Side-chain changes in an antibody Fv modelled against a Pseudoalteromonas SHNi-TPR protein

The target was a tetratricopeptide SHNi-TPR domain-containing protein from Pseudoalteromonas, possibly a single domain of it. The site was mostly helical, with adjoining loops, and mixed acidic side chains with histidines and hydrophobic residues. All structures and binding effects described here were computed and would need to be confirmed by experiment.

Target sequence: MALIEQPESSIDTPLEYALAPWQYAIKTGNHAFQHGQFDSARDKYQSALNLAGHLLERFVKSEASDEQLTAIEHCCPALVVAAHNLADCFLALSKPERACQQLIEVHTAILHLVENASIEIVEIACHHLHKTRQELINFASCHPHLPELIEQVNMAMEGGFNRPHIVH

Starting Fv: VH: EVQLQQSGPELVKPGASVKVSCKASGYTFADYLMYWVKQSHGKSLEWIGYIIVVLDLASYNQKFKGKATLTVDKSSSTAFMHLNSLTSEDSAVYYCARGRSYRRDGRDYWGQGTSVTVSS VL: DIVLTQSPASLAVSLGQRATISCKASQSLLKNGRNRLNWYQQKPGQPPKLLIYAASNRASAIPARFSGSGSGTDFTLNIHPVQEEDAATYYCQQYYTYPLTFGGGTKLEIK

Predicted structure:
């Protein structure tokens, strides 16, 4: 076992390689979704979400640079896409509570990016805040029969406890 | 084509208020920040603050807290800056400017400026 | 607040020659290999126009005769060769920390 260590240990190269498993999971998840295989699609989108979340968390913790800002530019949309696709799977599986939870969680995650953030990060994040907010609005309008979930959506859209309202 | 069209010149008395508008077109208004900048005659530029349009949420230079209030009307794609308790020191040209692309490629867009003159 | 000191306050340069404008920051604008400094051009009656971002990157559609250099606290805008349309006031601006601040400006005149 330990004797053959000619790893195809990947050479950690540009961000493209870090996101390749995400791209694969989204592509295969989309294929499964189109064929009505919602349990399989859910698992693929969950994997994509976990990867994007991990990468975004890592880059947010490091100090910003051109390379790190470029990585954040790609990881924010990757997180949002995976979360929204996962929510679509939960709706297809008749689990609107879990769909709502995913939509709220991704919106809140993007909001937290702007907390005490440099202007460069705020400019990146605000583009994605529009997408996550719109999806929450769409969820509420499509589920008027679920008032407790609509209340949660409204609270999430009105919340912003750690926003950069005060500069310093 | 991106355009920021500001409201016309204002001549006001000390102690009054003014509301400057900035109408955006040619892009998705809620995707970007809107900056506001002051330029007193013959002087440099001062950053007033920005507003996160999608959240209707402003952040201010401490110097302008209590003086300026930034808001948006998303349905009309218009940003507003309200200045209260005007003094002669508030006489300036005020600009709105759209935040840069999330790619940070360096293209910027500014309104044409709104002259505010405070005189007795 | 970060103070940006520009020099000279004004200069007159012949067509085709080099204009050199200095900006000095009260603290370093360098973090993780990126200098958070912009250069703007402003002509009378017009809004500012971004020339250079990140100290040395030309903004979209800006001619190659505009170049930025420097790092940390000392930055330079060069215009070479100077053309008639370059008569304007030039401002440096930092986005390293809040509040965002501008230099006092340098007025360029063409002889």
């Amino acid at each position: 076992m330990a004797l053959i260590e000619q790893p195809e240990s990947s050479i950690d190269t540009p961000l493209e390689y870090a996101l390749a498993p995400w791209q694969y999971a989204i592509k295969t998840g989309n294929h499964a979704f189109q064929h009505g295989q919602f349990d399989s699609a859910r698992d693929k989108y969950q994997s994509a979400l976990n990867l994007a979340g991990h990468l975004l968390e890592r880059f947010v913790k490091s100090e910003a640079s051109d390379e790190q800002l470029t990585a954040i530019e790609h990881c924010c949309p990757a997180l949002v896409v995976a979360a929204h696709n996962l929510a679509d799977c939960f709706l297809a599986l008749s689990k609107p509570e879990r769909a709502c939870q995913q939509l709220i969680e991704v919106h809140t995650a993007i909001l937290h990016l702007v907390e005490n953030a440099s202007i460069e990060i705020v400019e990146i994040a605000c583009h994605h805040l529009h997408k996550t907010r719109q999806e929450l609005i769409n969820f509420a309008s499509c589920h008027p029969h679920l008032p407790e979930l609509i209340e949660q959506v409204n609270m999430a859209m009105e919340g912003g406890f750690n926003r950069p309202h005060i500069v310093h | 084509e991106v355009q920021l069209q500001q409201s016309g010149p204002e001549l006001v008395k000390p102690g009054a208020s003014v509301k400057v508008s900035c109408k955006a077109s040619g892009y998705t208004f809620a995707d970007y920040l809107m900056y506001w900048v002051k330029q007193s005659h013959g002087k440099s530029l001062e950053w007033i603050g920005y507003i996160i349009v999608v959240l209707d949420l402003a952040s201010y230079n401490q110097k302008f807290k209590g003086k300026a209030t930034l808001t948006v009307d998303k349905s009309s794609s218009t940003a507003f800056m309200h200045l209260n308790s005007l003094t002669s020191e508030d006489s300036a040209v005020y600009y709105c400017a759209r935040g840069r692309s999330y790619r940070r490629d360096g293209r910027d867009y500014w309104g044409q400026g709104t002259s505010v003159t405070v005189s007795s | 607040d970060i103070v940006l000191t520009q020099s000279p306050a004004s200069l007159a340069v012949s067509l085709g020659q080099r204009a050199t404008i200095s900006c000095k920051a009260s603290q370093s604008l360098l973090k993780n290999g990126r200098n958070r400094l912009n250069w703007y051009q402003q002509k009378p009656g017009q809004p500012p126009k971004l020339l250079i971002y990140a100290a040395s990157n030309r903004a979209s559609a800006i001619p190659a005769r505009f170049s930025g250099s420097g790092s940390g606290t000392d930055f330079t805008l060069n215009i070479h060769p100077v053309q008639e349309e370059d008569a304007a006031t030039y401002y440096c601006q930092q986005y390293y920390t809040y509040p965002l601040t501008f230099g006092g400006g340098t007025k360029l005149e063409i002889k």

Numbering is sequential along each chain. Antibody residues are marked heavy or light, and unmarked residues belong to the target. Each step was compared with the baseline, the best design up to that point.

In step 1, heavy L57E + heavy S59H + heavy R104Y + light R34Y made predicted binding much weaker. Heavy Arg104 had formed a salt bridge with Glu73, and light Arg34 had paired with Asp66 and Glu120. Tyrosine cannot supply that positive charge, but the variant could not be placed reliably on the target, leaving the cause uncertain. The starting design remained the baseline.

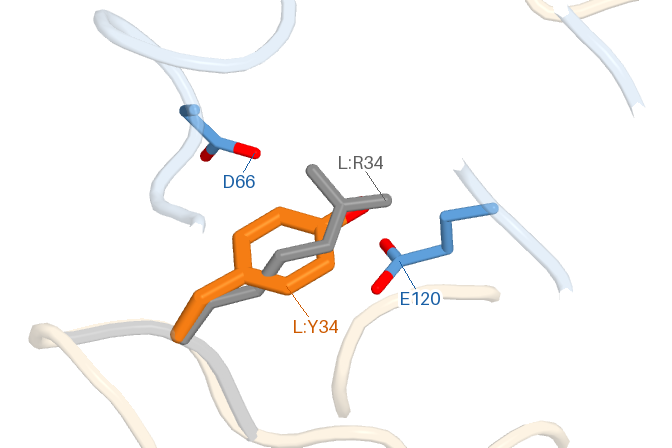
Light R34Y laid onto the earlier pose near Asp66 and Glu120, with the old side chain gray, the new one orange and target residues blue. Only one of the repeated predictions is pictured each time, with dashes for its possible hydrogen bonds; only those that persist from model to model count as bonds in the text.

In step 2, the heavy D31G + heavy Y32D + heavy L33Y variant was expected to bind far more weakly, and was discarded. Heavy Asp31 had hydrogen-bonded to His127 and His130, while heavy Leu33 lay against Ile119, Val122, Glu123 and Cys126. No dependable complex emerged. Glycine lacks a bonding side chain, and tyrosine may have been too large for the leucine's place.

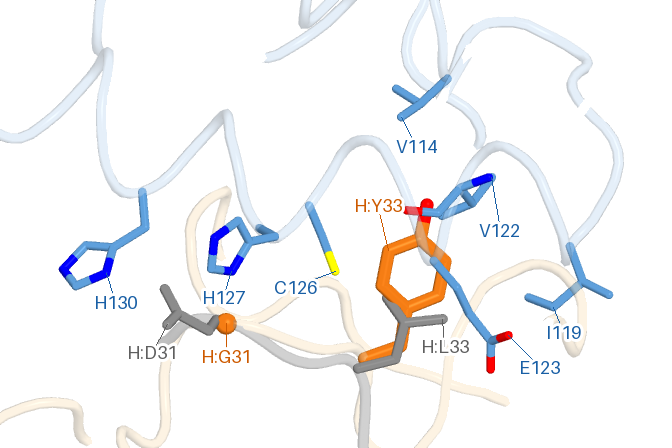
Heavy L33Y and D31G laid onto the earlier pose near Val122, Cys126, His127 and His130.

After heavy D31K + heavy Y32H + heavy A58L + heavy G99N in step 3, predicted affinity was lower. Heavy Lys31 exchanged the aspartate's histidine hydrogen bonds for a salt bridge to Glu5, and heavy Leu58 reached His165. The Fv shifted, and heavy Leu33 left Ile119 and Val122. The new peripheral contacts apparently did not repay these central losses, and the baseline stood.

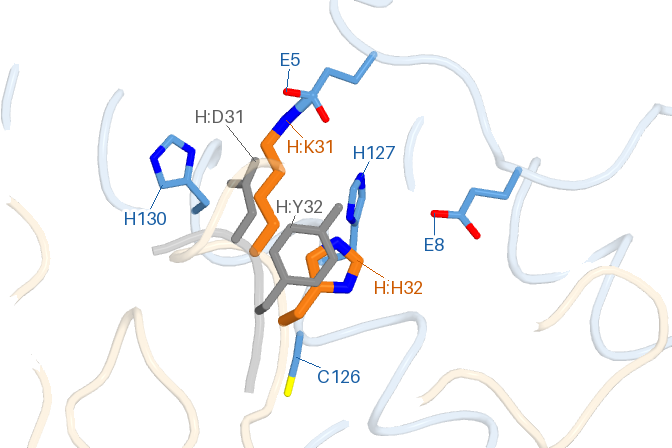
Heavy D31K and Y32H with Glu5, Glu8, His127 and His130.

In step 4, the heavy R103P + heavy R104E + light N57R variant was compared with the baseline, and its modelled binding was judged better. Heavy Arg104 gave up Leu69 and its salt bridge to Glu73, which heavy Tyr102 now touched. None of the new residues held a steady contact, so contacts did not explain the gain, although proline may have stiffened CDR-H3. This variant became the baseline.

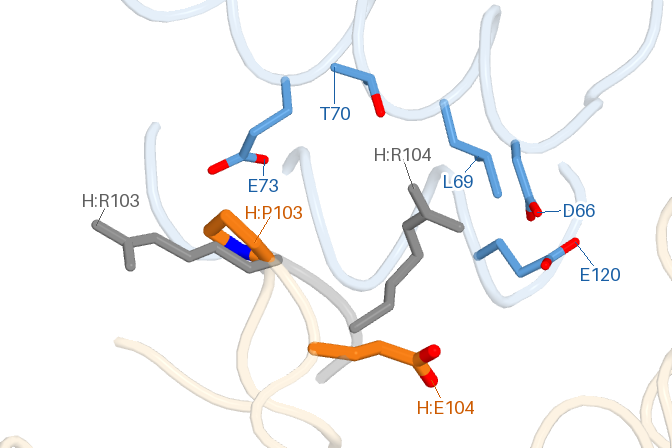
Heavy R104E and R103P with Asp66, Leu69 and Glu73.

With heavy S101D + light R36Y in step 5, the Fv ended up binding worse in the prediction. Heavy Asp101 gained a hydrogen bond to His127, but light Tyr36 only grazed Glu120, where the arginine had formed a salt bridge. The Fv moved, and light Tyr98 lost its bonds to the backbone of Ala117 and Ile119. Losing the charge pair was a plausible cause. Neither change was kept.

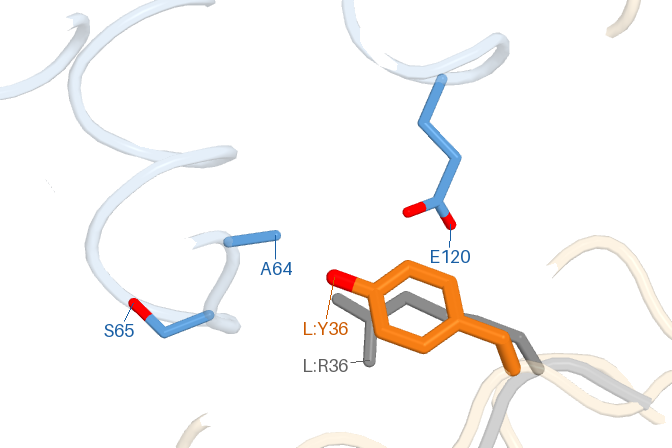
Light R36Y with Ala64, Ser65 and Glu120.

In step 6, heavy A30L + heavy Y102S made predicted binding stronger. Heavy Leu30 met His130, as the alanine had, with a larger nonpolar side chain. Heavy Ser102 relinquished the tyrosine's contact with Ile124 and scarcely reached Glu73, while heavy Pro103 settled against Leu69 and Ile124. The smaller neighbor may have let proline reach this hydrophobic patch. Both changes entered the baseline.

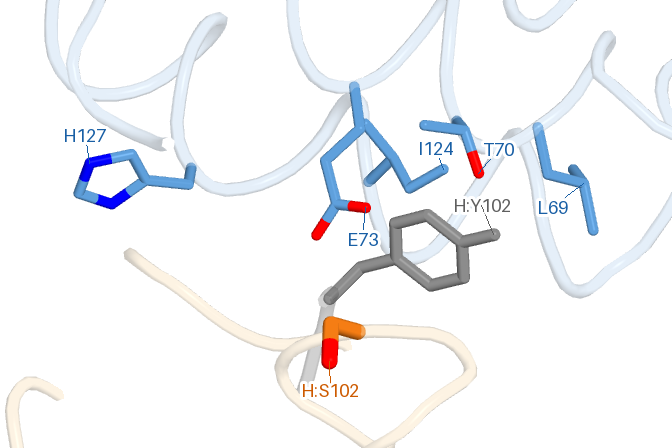
Heavy Y102S with Leu69, Glu73 and Ile124.

In step 7, the heavy L30A + heavy S102Y + heavy P103R + light K31D variant was expected to bind much more weakly. The heavy changes restored starting residues, and heavy Arg103 traded the proline's hydrophobic contacts for a salt bridge to Glu73. Light Asp31 touched His168. The Fv shifted, drawing heavy Leu33 away from Val122 and Glu123, which suggested that the new charge pair came at the expense of central packing. The baseline was retained.

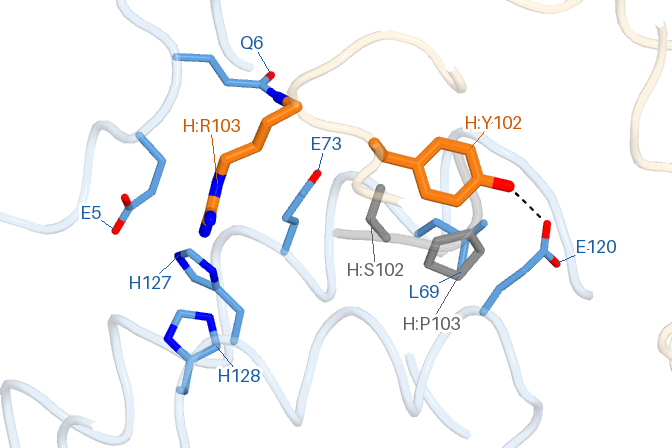
Heavy P103R and S102Y near Leu69, Glu73 and Glu120, with the old binder laid onto the new pose.

After heavy L33P + heavy L57G + heavy P103L + heavy D105E in step 8, computed affinity was lower. Heavy Pro33 touched Glu123 and Cys126 but not Val122, heavy Gly57 largely released Phe161, and heavy Leu103 did not hold Leu69 or Ile124. In the shifted complex, light Arg34 and light Arg57 gained salt bridges, which seemingly could not offset the lost hydrophobic packing. The changes were dropped.

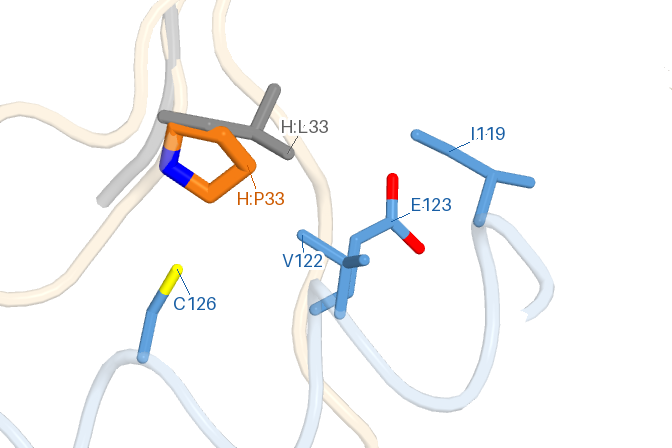
Heavy L33P with Ile119, Val122, Glu123 and Cys126.

In step 9, the heavy V53P + heavy S101D + light L29V + light K31D variant was judged better than the baseline in predicted binding, and replaced it. Heavy Asp101 and heavy Arg100 gained backbone hydrogen bonds to His127, heavy Ile52 reached Val114 and Cys126, and light Asp31 rested against Ala64. Heavy Pro53 and light Val29 made no lasting contact and may have shaped their loops. Both aspartates had appeared in weaker variants, so their value could not be separated from the accompanying changes.

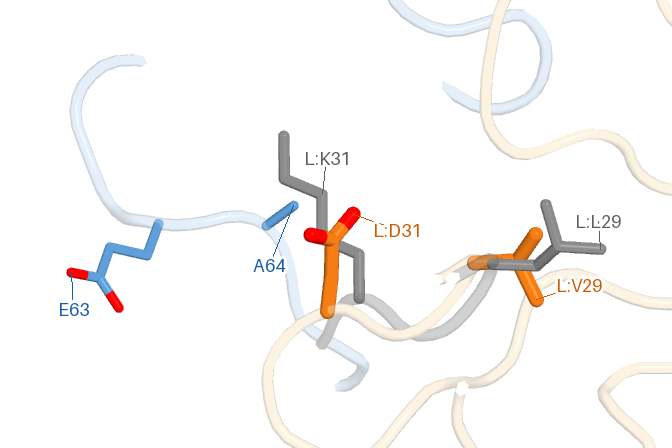
Light K31D and L29V with Glu63 and Ala64.

With heavy V54M + heavy L55K in step 10, the Fv was predicted to bind far worse, and the baseline was kept. Heavy Val54 had lain against Leu129, His130 and Arg133, and heavy Leu55 against Leu111 and Leu129. The variant had no trustworthy bound position. A charged lysine probably suited this leucine surface poorly, and methionine may have been too long.

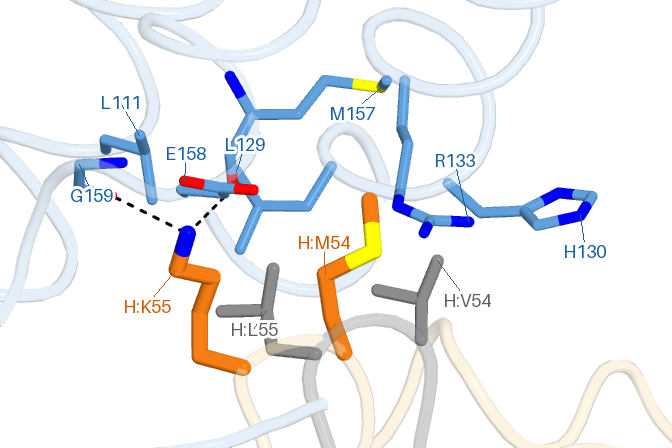
Heavy L55K and V54M with Leu111, Leu129, His130 and Arg133.

In step 11, heavy Y35F + heavy I52L + heavy V54I made modelled binding much weaker. Heavy Phe35 still touched Ile119 but lacked the hydroxyl that had bonded to Glu123. Heavy Leu52 kept Cys126 and lost Val114, whereas heavy Ile54 retained the valine's partners. Such a large loss from conservative changes suggested a closely fitted surface, possibly dependent on that hydroxyl. None was adopted.

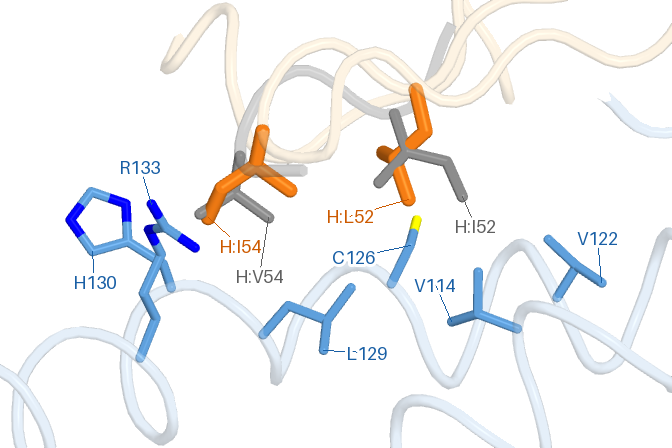
Heavy V54I and I52L with Val114, Cys126, Leu129 and His130.

In step 12, the heavy L57I + light D31P variant was expected to bind about as tightly as the baseline, which stayed in place. Heavy Ile57 made fuller contact at Gly160 and Phe161, and light Pro31 touched Glu63 instead of Ala64. Light Asn32 rearranged its hydrogen bonds, and heavy Ile52 lost Cys126. Gains and losses appeared to balance.

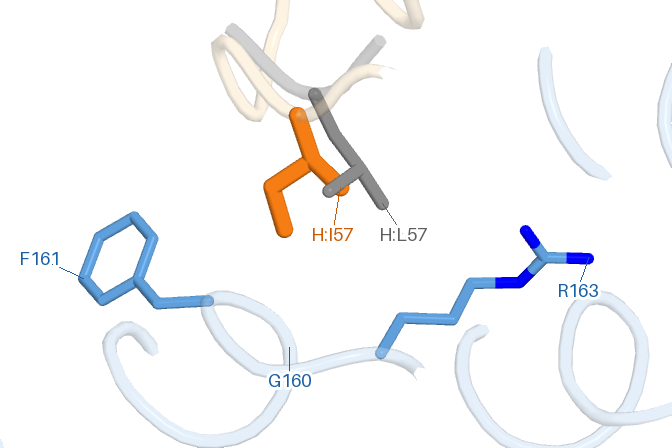
Heavy L57I with Gly160 and Phe161.

After heavy Y32W + heavy L33T + heavy R100G + light R36V in step 13, predicted affinity was far lower. No credible complex was obtained. Threonine offered less nonpolar surface than heavy Leu33, valine could not replace the light Arg36 salt bridge to Glu120, and glycine may have loosened the heavy Arg100 backbone that bonded to Glu123 and His127. Any of these could have contributed, and the variant was set aside.

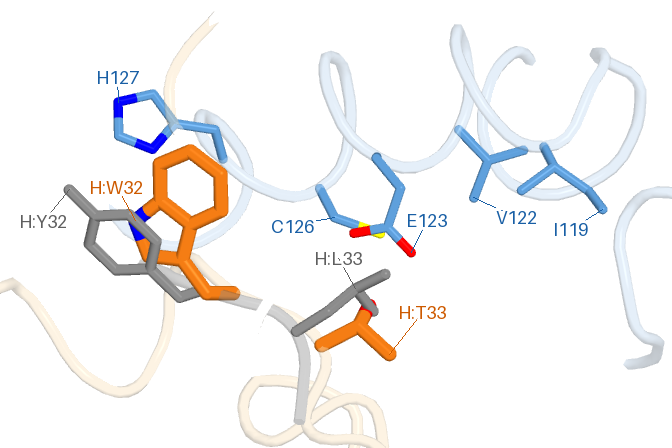
Heavy L33T and Y32W with Ile119, Val122, Cys126 and His127.

In step 14, the heavy G99L + heavy P103Y variant was judged much worse in computed binding, and was not pursued. Heavy Leu99 made no stable contact. Heavy Tyr103 lost Leu69 but hydrogen-bonded to His128 and the Glu73 backbone. The Fv moved, breaking the bonds from heavy Asp31 to His127 and His130, so the added bulk may have displaced neighboring loops.

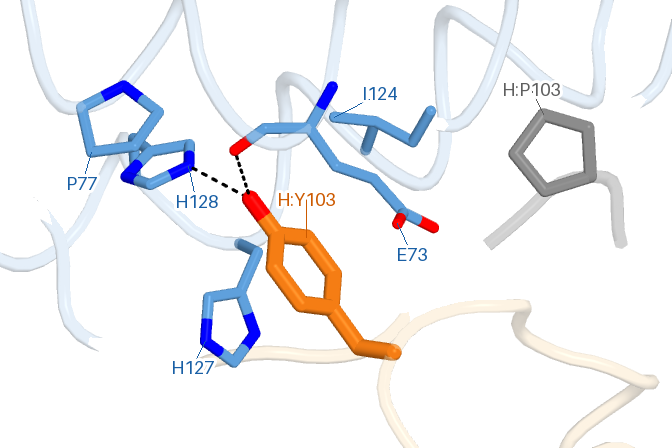
Heavy P103Y near Glu73, Ile124 and His128, with the old binder laid onto the new pose.

With heavy L57M + heavy R100K + light Y95F + light Y98L in step 15, the Fv ended up with worse predicted binding. Heavy Lys100 and light Phe95 preserved their predecessors' contacts, and heavy Met57 reached Ile166. Light Leu98 lost both the tyrosine's packing against Ile119 and its bonds to the Ala117 and Ile119 backbone, making it the likeliest cause. The baseline was unchanged.

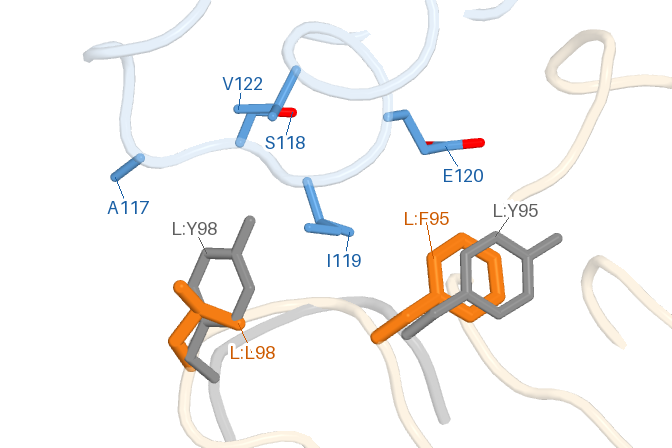
Light Y98L and Y95F with Ala117, Ile119 and Glu120.

In step 16, heavy R100M + heavy D101S + heavy S102R + heavy P103I made predicted binding much weaker. Heavy Arg102 formed salt bridges with Asp66 and Glu73, but the backbone bonds from heavy positions 100 and 101 disappeared, and heavy Ile103 touched Glu73 instead of Leu69 and Ile124. The Fv shifted, and heavy Asp31 lost its histidine bonds. Loop shape appeared to matter more than added charge pairs, and the variant was rejected.

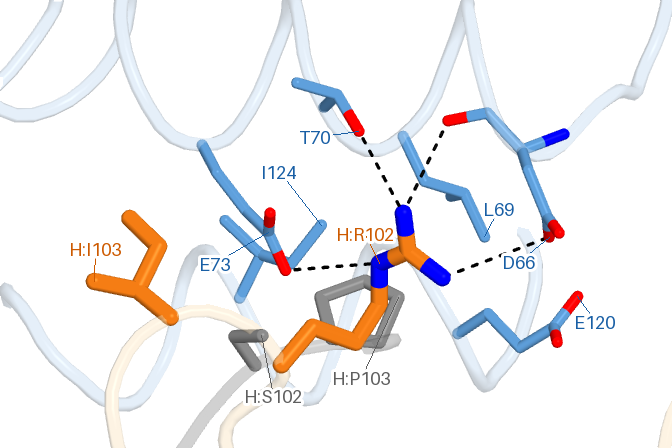
Heavy S102R and P103I with Asp66, Leu69, Glu73 and Ile124.

In step 17, the heavy L33K + heavy Y35D + heavy V54A + light R36G variant was expected to bind far more weakly, and was not kept. Heavy Lys33 paired with Glu123 but abandoned Ile119, Val122 and Cys126. Heavy Asp35 and light Gly36 lost their hold on the target, and heavy Ala54 no longer reached Arg133. The new salt bridge was apparently a poor exchange for the hydrophobic center and the Glu120 pairing.

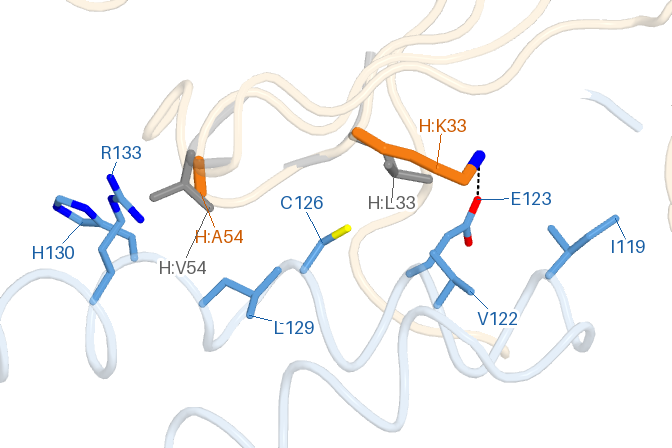
Heavy L33K and V54A with Ile119, Val122, Glu123 and Arg133.

The best design overall came from step 9 and included the changes from steps 4 and 6. It was predicted to bind far better than the starting Fv, with a confidently modelled interface.

Final Fv: VH: EVQLQQSGPELVKPGASVKVSCKASGYTFLDYLMYWVKQSHGKSLEWIGYIIPVLDLASYNQKFKGKATLTVDKSSSTAFMHLNSLTSEDSAVYYCARGRDSPEDGRDYWGQGTSVTVSS VL: DIVLTQSPASLAVSLGQRATISCKASQSVLDNGRNRLNWYQQKPGQPPKLLIYAASRRASAIPARFSGSGSGTDFTLNIHPVQEEDAATYYCQQYYTYPLTFGGGTKLEIK

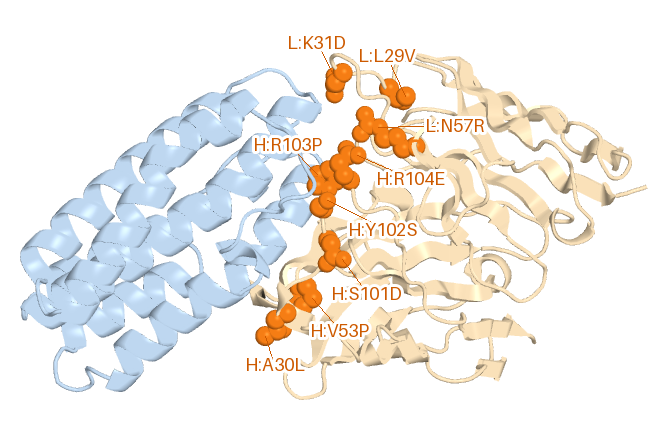
The final complex, with the target pale blue, the Fv pale orange and side chains that differ from the start as orange spheres.

Because changes were always combined, preferences at single positions remained inferences. The predictions favored closely fitting nonpolar side chains at the center: heavy Leu33 against Ile119, Val122 and Cys126, heavy Ile52 against Val114, and heavy Val54 and Leu55 over Leu129. They also favored tyrosines at heavy 35, bonded to Glu123, and light 98, bonded to the Ala117 and Ile119 backbone.

Around this center, the preferred designs had heavy Asp31 at His127 and His130, and arginines at light 34, 36 and 57 facing Glu120 or Asp66. In CDR-H3 they combined backbone bonds from heavy positions 100 and 101 with a small heavy Ser102 and heavy Pro103 against Leu69 and Ile124. The predictions disfavored charges in the hydrophobic center, loss of the tyrosine bonds or the Glu120 pairing, and larger CDR-H3 residues that gained contacts while the Fv moved out of position.